A binder for this site on a bacterial polymerase nucleotidyl transferase domain-containing protein had to cover exposed hydrophobic side chains while accommodating the acidic and basic groups around them. Burying nonpolar surface is generally favorable, but polar groups that lose their water need new partners.

Target sequence: MSKQLDKSTVLNYLKAHTKEFQERYSVEKIGLFGSYAKDTATPDSDIDIFVKMKPSLFDMVAIKEQIEHDLNKKVDIIREHKNIKPLFLQMIQKDVIYVW

Starting minibinder, 94 residues: SRRFYKRVIKRAKKELGAYVNESEKEGFDAFFKSADDFLNLDKKEIKKNLKKQLSKLDNLADGFSKKDLSKDGKEDIKLLLKDIEKVFLLAALN

Predicted starting complex, target first:
Amino acid sequence: MSKQLDKSTVLNYLKAHTKEFQERYSVEKIGLFGSYAKDTATPDSDIDIFVKMKPSLFDMVAIKEQIEHDLNKKVDIIREHKNIKPLFLQMIQKDVIYVW
Amino acid sequence: SRRFYKRVIKRAKKELGAYVNESEKEGFDAFFKSADDFLNLDKKEIKKNLKKQLSKLDNLADGFSKKDLSKDGKEDIKLLLKDIEKVFLLAALN
């Protein structure tokens, strides 16, 4: 068990990288949801991130890998789009904490 | 790199999967299996098989073009398919 990773650390990381993510990946909106947002994460939990950005596959892979590298944790990026199943969107929106 | 391209293809399956219904799933999965297999080929074989792989992508795109989707959904799919094509072209160039 290495360094403790919690909700505040993840949120502070995202806040600190807001300008970079906007400029490099054209991110319009980014939030944390799931177990980290609820403070129920375990060492095996992925970081769940909800993002609004163009459907650039290259940028989506790049931002995921950057966050995984910087936080040493698996990241699941969910891109906001109009075909998200309504129940799934409802579950995300219940927990999500937007950074900006 | 080939690892990065394979990750892009994996992401493409996740993104495009939102537009695929149950009757289309078998053909959809088969395309992405073929894309992964293509990216596992060596450089000489990638160049040899590029035209065939692009034809499989065209068939996938044709299937999506026939769907009754919103303007936003059609644009979403168009951009995603363009990036898949870019992966195949870049893999053959590098």

All structures and binding changes were computational predictions, and none was verified by experiment.

In the starting model, binder helices 1 and 4 covered a patch formed by target Pro55, Leu57, Phe58, Met60 and Val61. Salt bridges to target Glu65, Asp76, Arg79 and Lys82 surrounded it. Each step mutated the binder and was compared with the current lead, the best design up to that point.

## Step 1: p.Arg11Tyr and p.Asp83Phe

When modeled together, p.Arg11Tyr and p.Asp83Phe appeared to impair binding severely. Binder Arg11 had lain across target Leu57, Met60, Val61 and Ile77 and hydrogen-bonded to the Ile77 backbone, while binder Asp83 had bonded to the backbone of target Leu57. The variant could not be placed reliably on the target. Exchanging these polar groups for bulky rings may have been responsible, but the two effects were not separable.

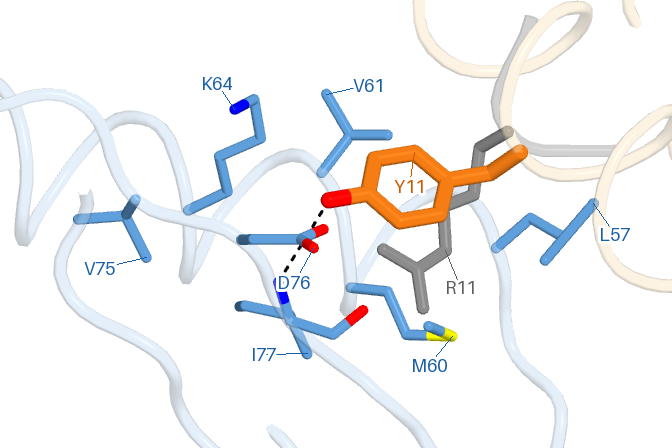
The p.Arg11Tyr mutation, with the old side chain in gray, the new one in orange and target residues including Leu57, Met60, Val61 and Ile77 in blue. Dashes in these pictures mark polar contacts in a single prediction; the description keeps to bonds found in a majority of the models.

## Step 2: p.Arg7Glu, p.Glu15Ser and p.Tyr19Phe

The binder with p.Arg7Glu, p.Glu15Ser and p.Tyr19Phe was predicted to fall far short of the current lead. Binder Arg7 and Glu15 had formed salt bridges with target Glu65 and Arg79, respectively, and binder Tyr19 had rested against target Asn83. No dependable complex emerged. The new side chains could sustain neither bridge, and binder Glu7 plausibly repelled target Glu65.

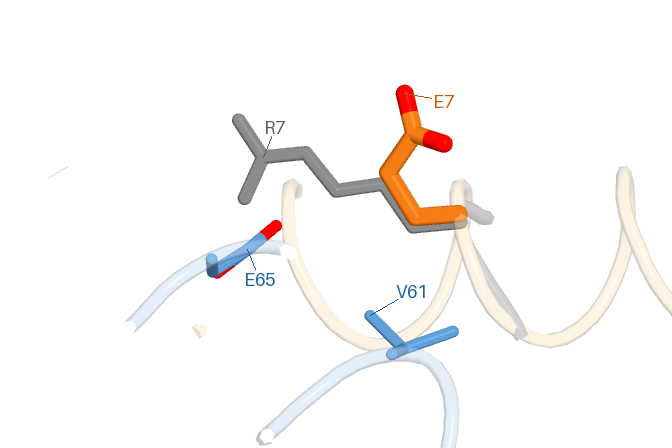
The p.Arg7Glu mutation beside target Val61 and Glu65.

## Step 3: p.Asp76Glu and p.Lys86Glu

The predicted outcome of p.Asp76Glu with p.Lys86Glu was a loss of binding, so the starting design remained the current lead. Binder residue 76 still touched target Pro55 and paired with target Arg79, and binder residue 86 still met target Phe58. These unchanged contacts did not explain the loss.

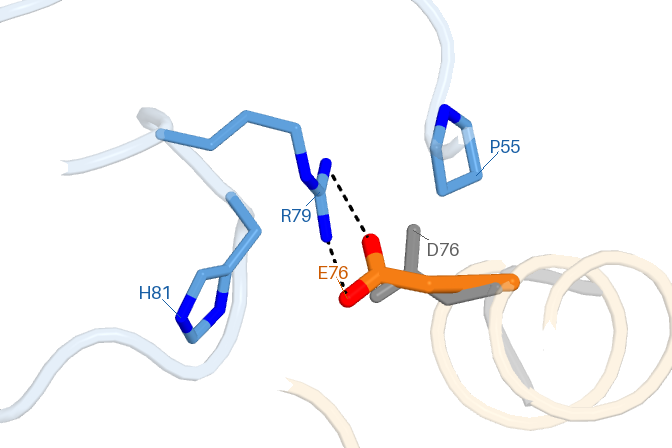
The p.Asp76Glu mutation with target Pro55, Arg79 and His81.

## Step 4: p.Asp72Glu and p.Gly73Ser

Modeling p.Asp72Glu with p.Gly73Ser indicated enhanced binding, and both mutations were carried forward. Binder Glu72 kept the salt bridge that aspartate had made with target Lys82. Binder Ser73 grazed target Asn83, whereas glycine had made no lasting contact. The longer acid may have reached the lysine more comfortably, or replacing flexible glycine may have steadied helix 4, but neither mutation was tested alone.

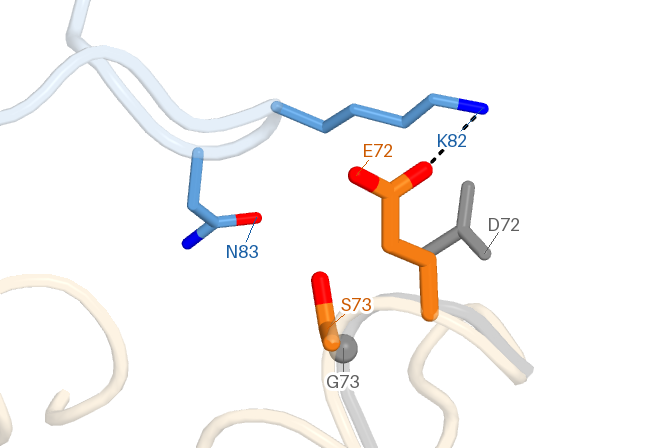
The p.Asp72Glu and p.Gly73Ser mutations near target Lys82 and Asn83.

## Step 5: p.Tyr19Gln

The binder with p.Tyr19Gln underperformed the current lead in the prediction. Like tyrosine, binder Gln19 lay against target Asn83, and it added a hydrogen bond to that residue. However, the bond between the binder Ala18 backbone and the same asparagine disappeared. The new polar contact apparently did not compensate for losing that bond and the aromatic ring.

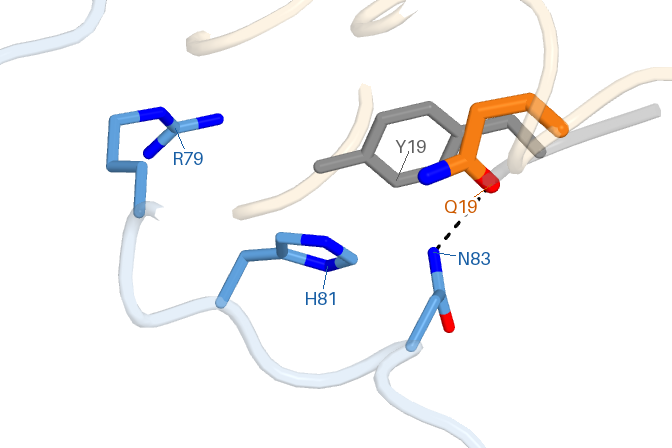
The p.Tyr19Gln mutation with target Arg79, His81 and Asn83.

## Step 6: p.Phe4Ala

The computed outcome of p.Phe4Ala was no real change in binding, and the mutation was not retained. Binder Phe4 had contacted target Phe58 and Val61, whereas alanine had no persistent partner. The ring therefore seemed to contribute little on balance, despite its place on the hydrophobic patch.

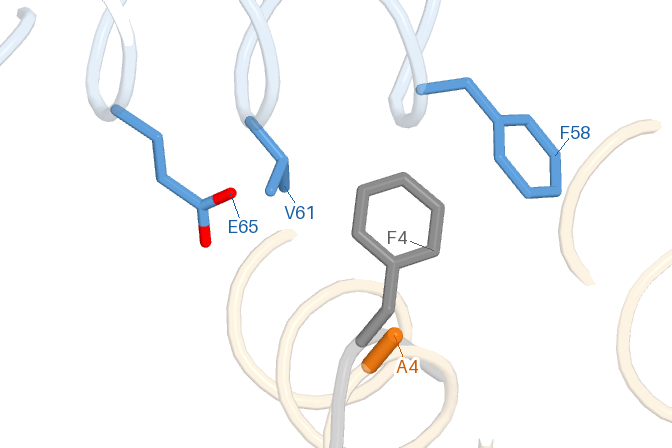
The p.Phe4Ala mutation with target Phe58, Val61 and Glu65.

## Step 7: p.Ala18Thr and p.Asp83Leu

In the model, p.Ala18Thr with p.Asp83Leu appeared to weaken binding greatly. The binder Ala18 backbone had hydrogen-bonded to target Asn83, and binder Asp83 to the target Leu57 backbone. The variant's position on the target was uncertain. Leucine has no side-chain acceptor, and β-branched threonine suits a helix less well than alanine, so either mutation could have contributed.

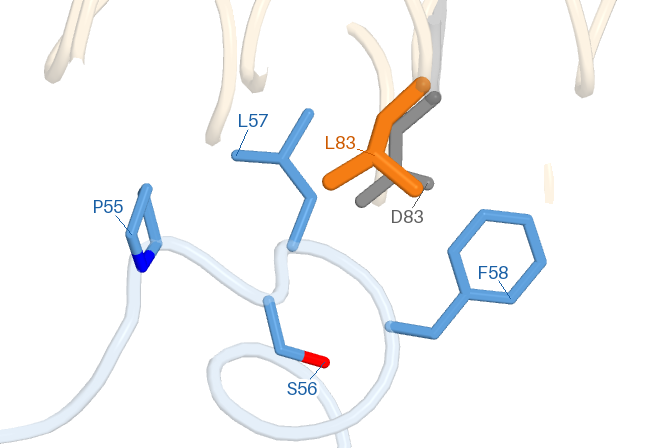
The p.Asp83Leu mutation beside target Pro55, Ser56, Leu57 and Phe58.

## Step 8: p.Glu15Lys and p.Ala18Thr

The binder with p.Glu15Lys and p.Ala18Thr was expected to bind far less well than the current lead. Binder Glu15 had touched target Met60 and paired with target Arg79, so lysine would probably have turned attraction into repulsion. No trustworthy arrangement was obtained to check this. Threonine at binder position 18, beside target Asn83, was shared with step 7 and remained a possible cause.

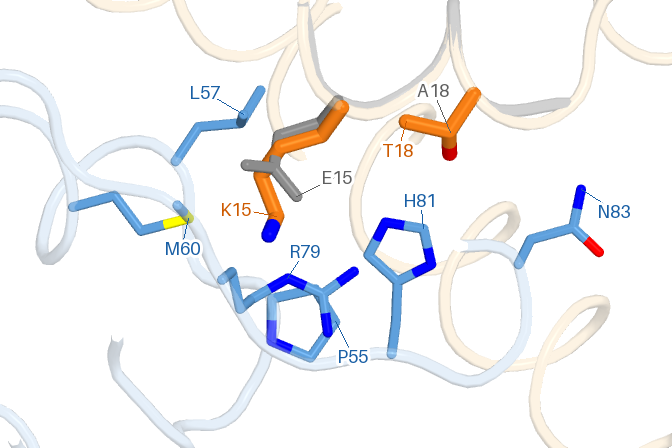
The p.Glu15Lys and p.Ala18Thr variant superimposed on the earlier design's pose, with target residues including Met60, Arg79 and Asn83.

## Step 9: p.Ala12Val

The predicted result of p.Ala12Val was a large loss of binding. Binder Ala12 had sat against target Leu57, and with valine the complex could no longer be modeled with confidence. So strong an effect from two extra methyl groups suggested that there was little spare room between helix 1 and this leucine.

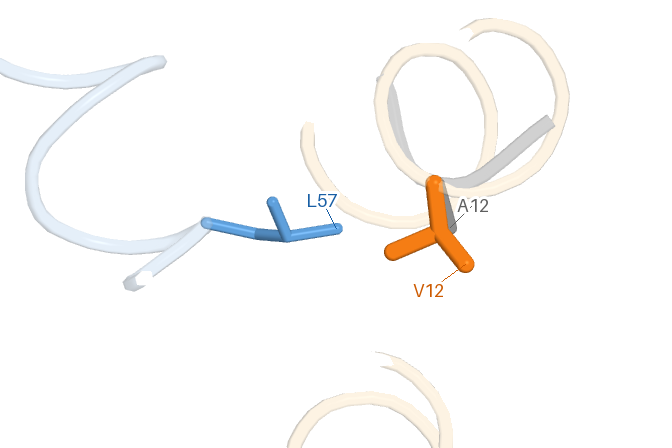
The p.Ala12Val mutation next to target Leu57.

## Step 10: p.Tyr19His

Modeled alone, p.Tyr19His appeared to impair binding. Binder His19 preserved tyrosine's contact with target Asn83 and added a hydrogen bond to it, as glutamine had. Both replacements fared worse despite that bond, which suggested that the larger tyrosine ring suited this target loop better than a smaller polar group.

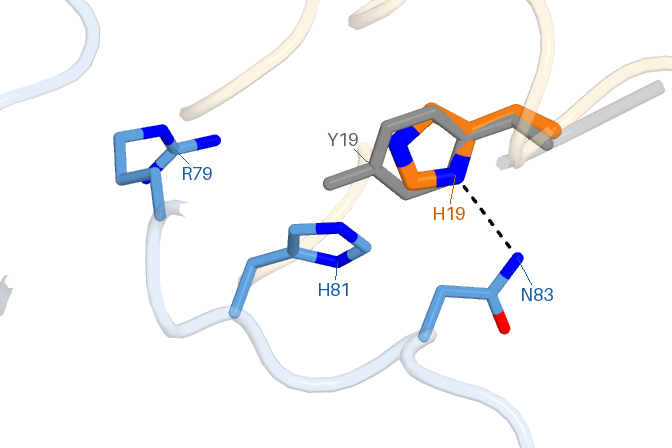
The p.Tyr19His mutation with target Arg79, His81 and Asn83.

## Step 11: p.Arg11Met

The binder with p.Arg11Met was predicted to outbind the current lead and replaced it. Binder Met11 kept arginine's contacts with target Leu57, Met60, Val61 and Ile77 but gave up the backbone hydrogen bond. Elsewhere, binder Phe4 reached target Glu65, and binder Arg7 gained a salbridge with target Glu68 while approaching the like-charged target Lys64. A flexible, neutral chain probably covered this largely nonpolar surface without the cost of partly burying a charge.

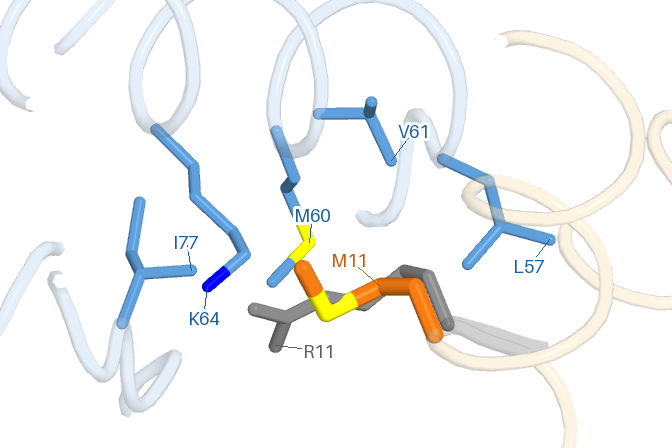
The p.Arg11Met mutation among target Leu57, Met60, Val61, Lys64 and Ile77.

## Step 12: p.Arg2Glu

The p.Arg2Glu mutation produced no real change in computed binding and was not kept. Neither side chain at binder position 2 engaged the target consistently, which probably explained why a charge reversal was tolerated.

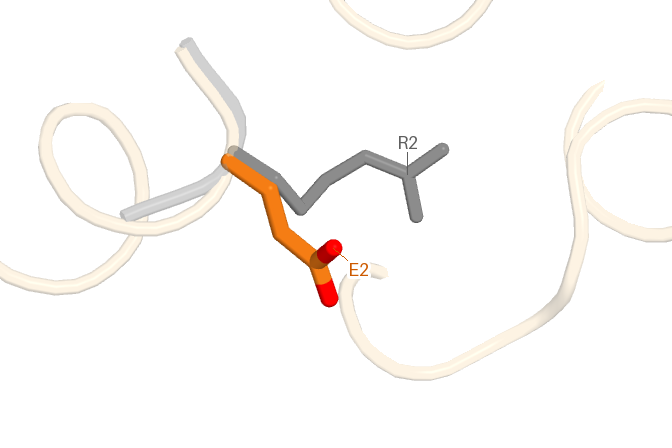
The p.Arg2Glu mutation, with no target residue near enough to be drawn.

## Step 13: p.Arg7Lys, p.Met11Arg and p.Ala12Gly

When modeled together, p.Arg7Lys, p.Met11Arg and p.Ala12Gly appeared to leave binding about the same, and the current lead stood. Binder Lys7 touched target Val61 and kept the bridge to target Glu65, but not that to Glu68. Binder Arg11 regained its bond to the target Ile77 backbone as binder Lys14 lost its own. Binder Gly12 only brushed target Leu57, which binder Ile84 now reached. Since arginine had been inferior to methionine in step 11, the other mutations may jointly have offset its return.

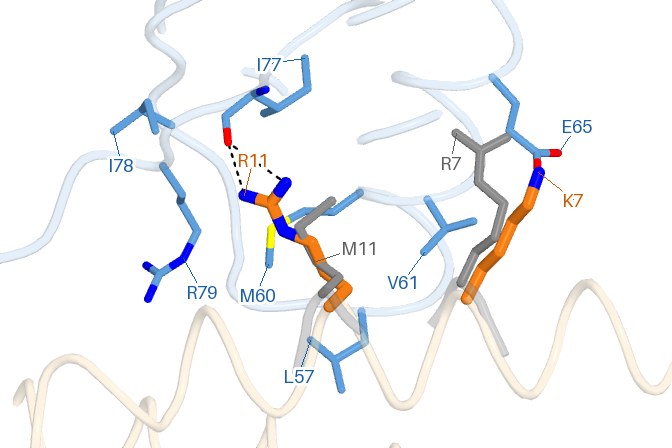
The p.Met11Arg and p.Arg7Lys mutations with target residues including Leu57, Val61, Glu65 and Ile77.

## Step 14: p.Arg7Val, p.Asp83Phe and p.Leu90Lys

The binder with p.Arg7Val, p.Asp83Phe and p.Leu90Lys trailed the current lead in predicted binding. Binder Val7 met target Val61 but lacked arginine's salt bridges. Binder Phe83 lay along target Ser56, Leu57 and Phe58 without aspartate's backbone bond, and binder Lys90 still touched target Phe58. Binder Met11 and Ala12 also parted from target Ile77 and Leu57, respectively. The added nonpolar contact seemed insufficient to repay these losses, although no single mutation could be blamed.

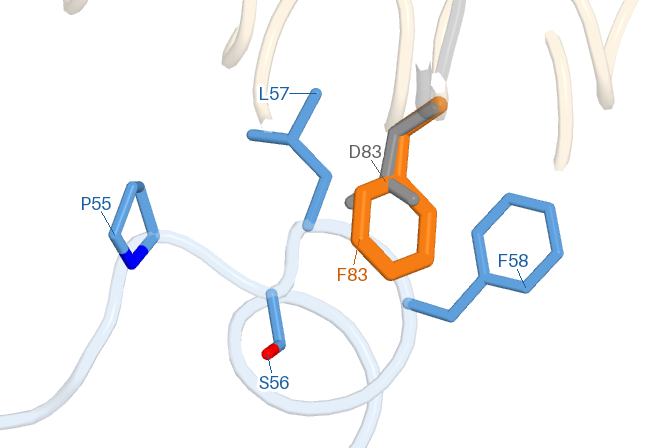
The p.Asp83Phe mutation beside target Pro55, Ser56, Leu57 and Phe58.

## Step 15: p.Met11Gln, p.Ala12Gly and p.Glu85Lys

The predicted outcome of p.Met11Gln, p.Ala12Gly and p.Glu85Lys was a gain in binding, and all three were carried forward. Binder Gln11 still covered target Leu57, Met60 and Val61 and added hydrogen bonds to target Lys64 and the Ile77 backbone. Binder Gly12 touched target Leu57 more lightly than alanine had, and binder residue 85 had no stable target contact before or after. Binder Arg7 and Ala18 also settled against target Val61 and Asn83, respectively. A neutral amide may have satisfied nearby polar groups without burying a charge, but its contribution was not isolated.

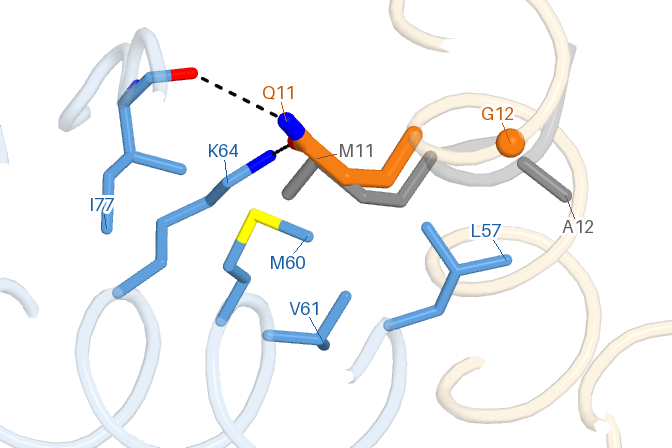
The p.Met11Gln and p.Ala12Gly mutations with target Leu57, Met60, Val61, Lys64 and Ile77.

## Step 16: p.Arg7Val, p.Gln11Lys and p.Glu72Asp

Modeling p.Arg7Val, p.Gln11Lys and p.Glu72Asp indicated severely impaired binding, and the variant was set aside. The binder shifted, with its residue 11 leaving the hydrophobic patch for target His69. Binder residues 7 and 72 disengaged, losing the bridges to target Glu65, Glu68 and Lys82, and binder Arg3, Phe4 and Glu15 also lost contacts. Repulsion between binder Lys11 and target Lys64 may have compounded the removal of binder Arg7.

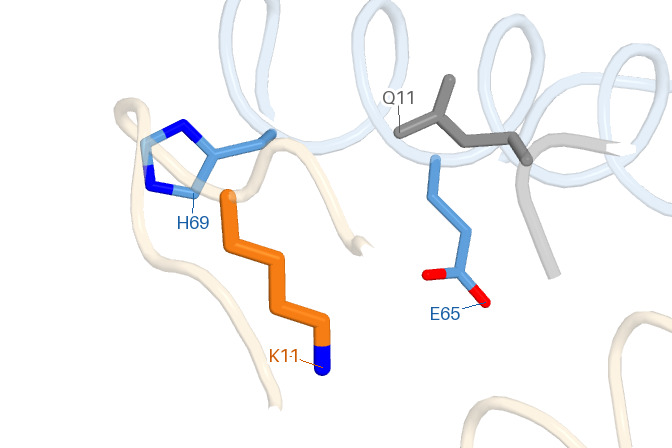
The p.Gln11Lys mutation with target Glu65 and His69, shown with the old binder superimposed on the new pose.

## The best design and the site's preferences

The best design was that of step 15, which was predicted to bind far better than the start. It differed from the start by p.Arg11Gln, p.Ala12Gly, p.Asp72Glu, p.Gly73Ser and p.Glu85Lys, and its interface was modeled with confidence.

Final sequence: SRRFYKRVIKQGKKELGAYVNESEKEGFDAFFKSADDFLNLDKKEIKKNLKKQLSKLDNLADGFSKKDLSKESKEDIKLLLKDIKKVFLLAALN

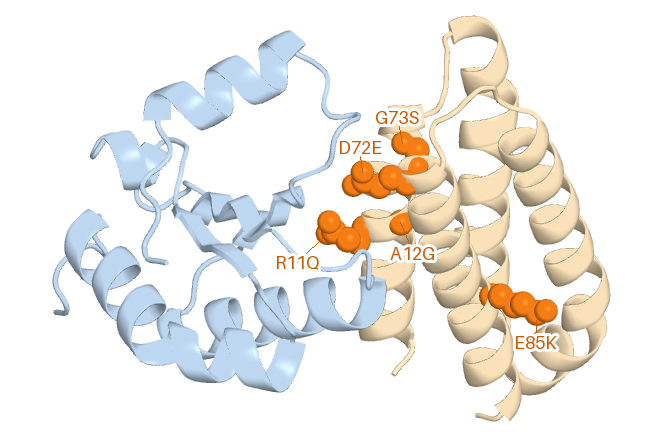
The whole final complex, with the target in pale blue, the binder in pale orange and side chains that differ from the start as orange spheres.

The predictions favored a nonpolar face over target Pro55, Leu57, Phe58 and Val61. Binder Val8, Leu79, Leu80, Ile84, Val87 and Leu90 supplied it, although most were never varied, and the ring of binder Phe4 appeared dispensable. Binder position 11 did best with a flexible, uncharged side chain, either methionine or, in the best combination, glutamine. Position 12 suited the small alanine or glycine.

Around this core, the favored designs matched the target's polar groups. Binder Arg7 paired with target Glu65 and Glu68, binder Lys14 with target Asp76, binder Glu15 and Asp76 with target Arg79, and binder Glu72 with target Lys82. Binder Tyr19 and Ser73 met target Asn83, and binder Asp83 hydrogen-bonded to the target Leu57 backbone.

The predictions argued most directly against valine at binder position 12 and glutamine or histidine at 19. On the weaker evidence of combined mutations, they also disfavored tyrosine or lysine at 11, threonine at 18, hydrophobic replacements for binder Asp83, and removal or reversal of the charges at 7 and 15.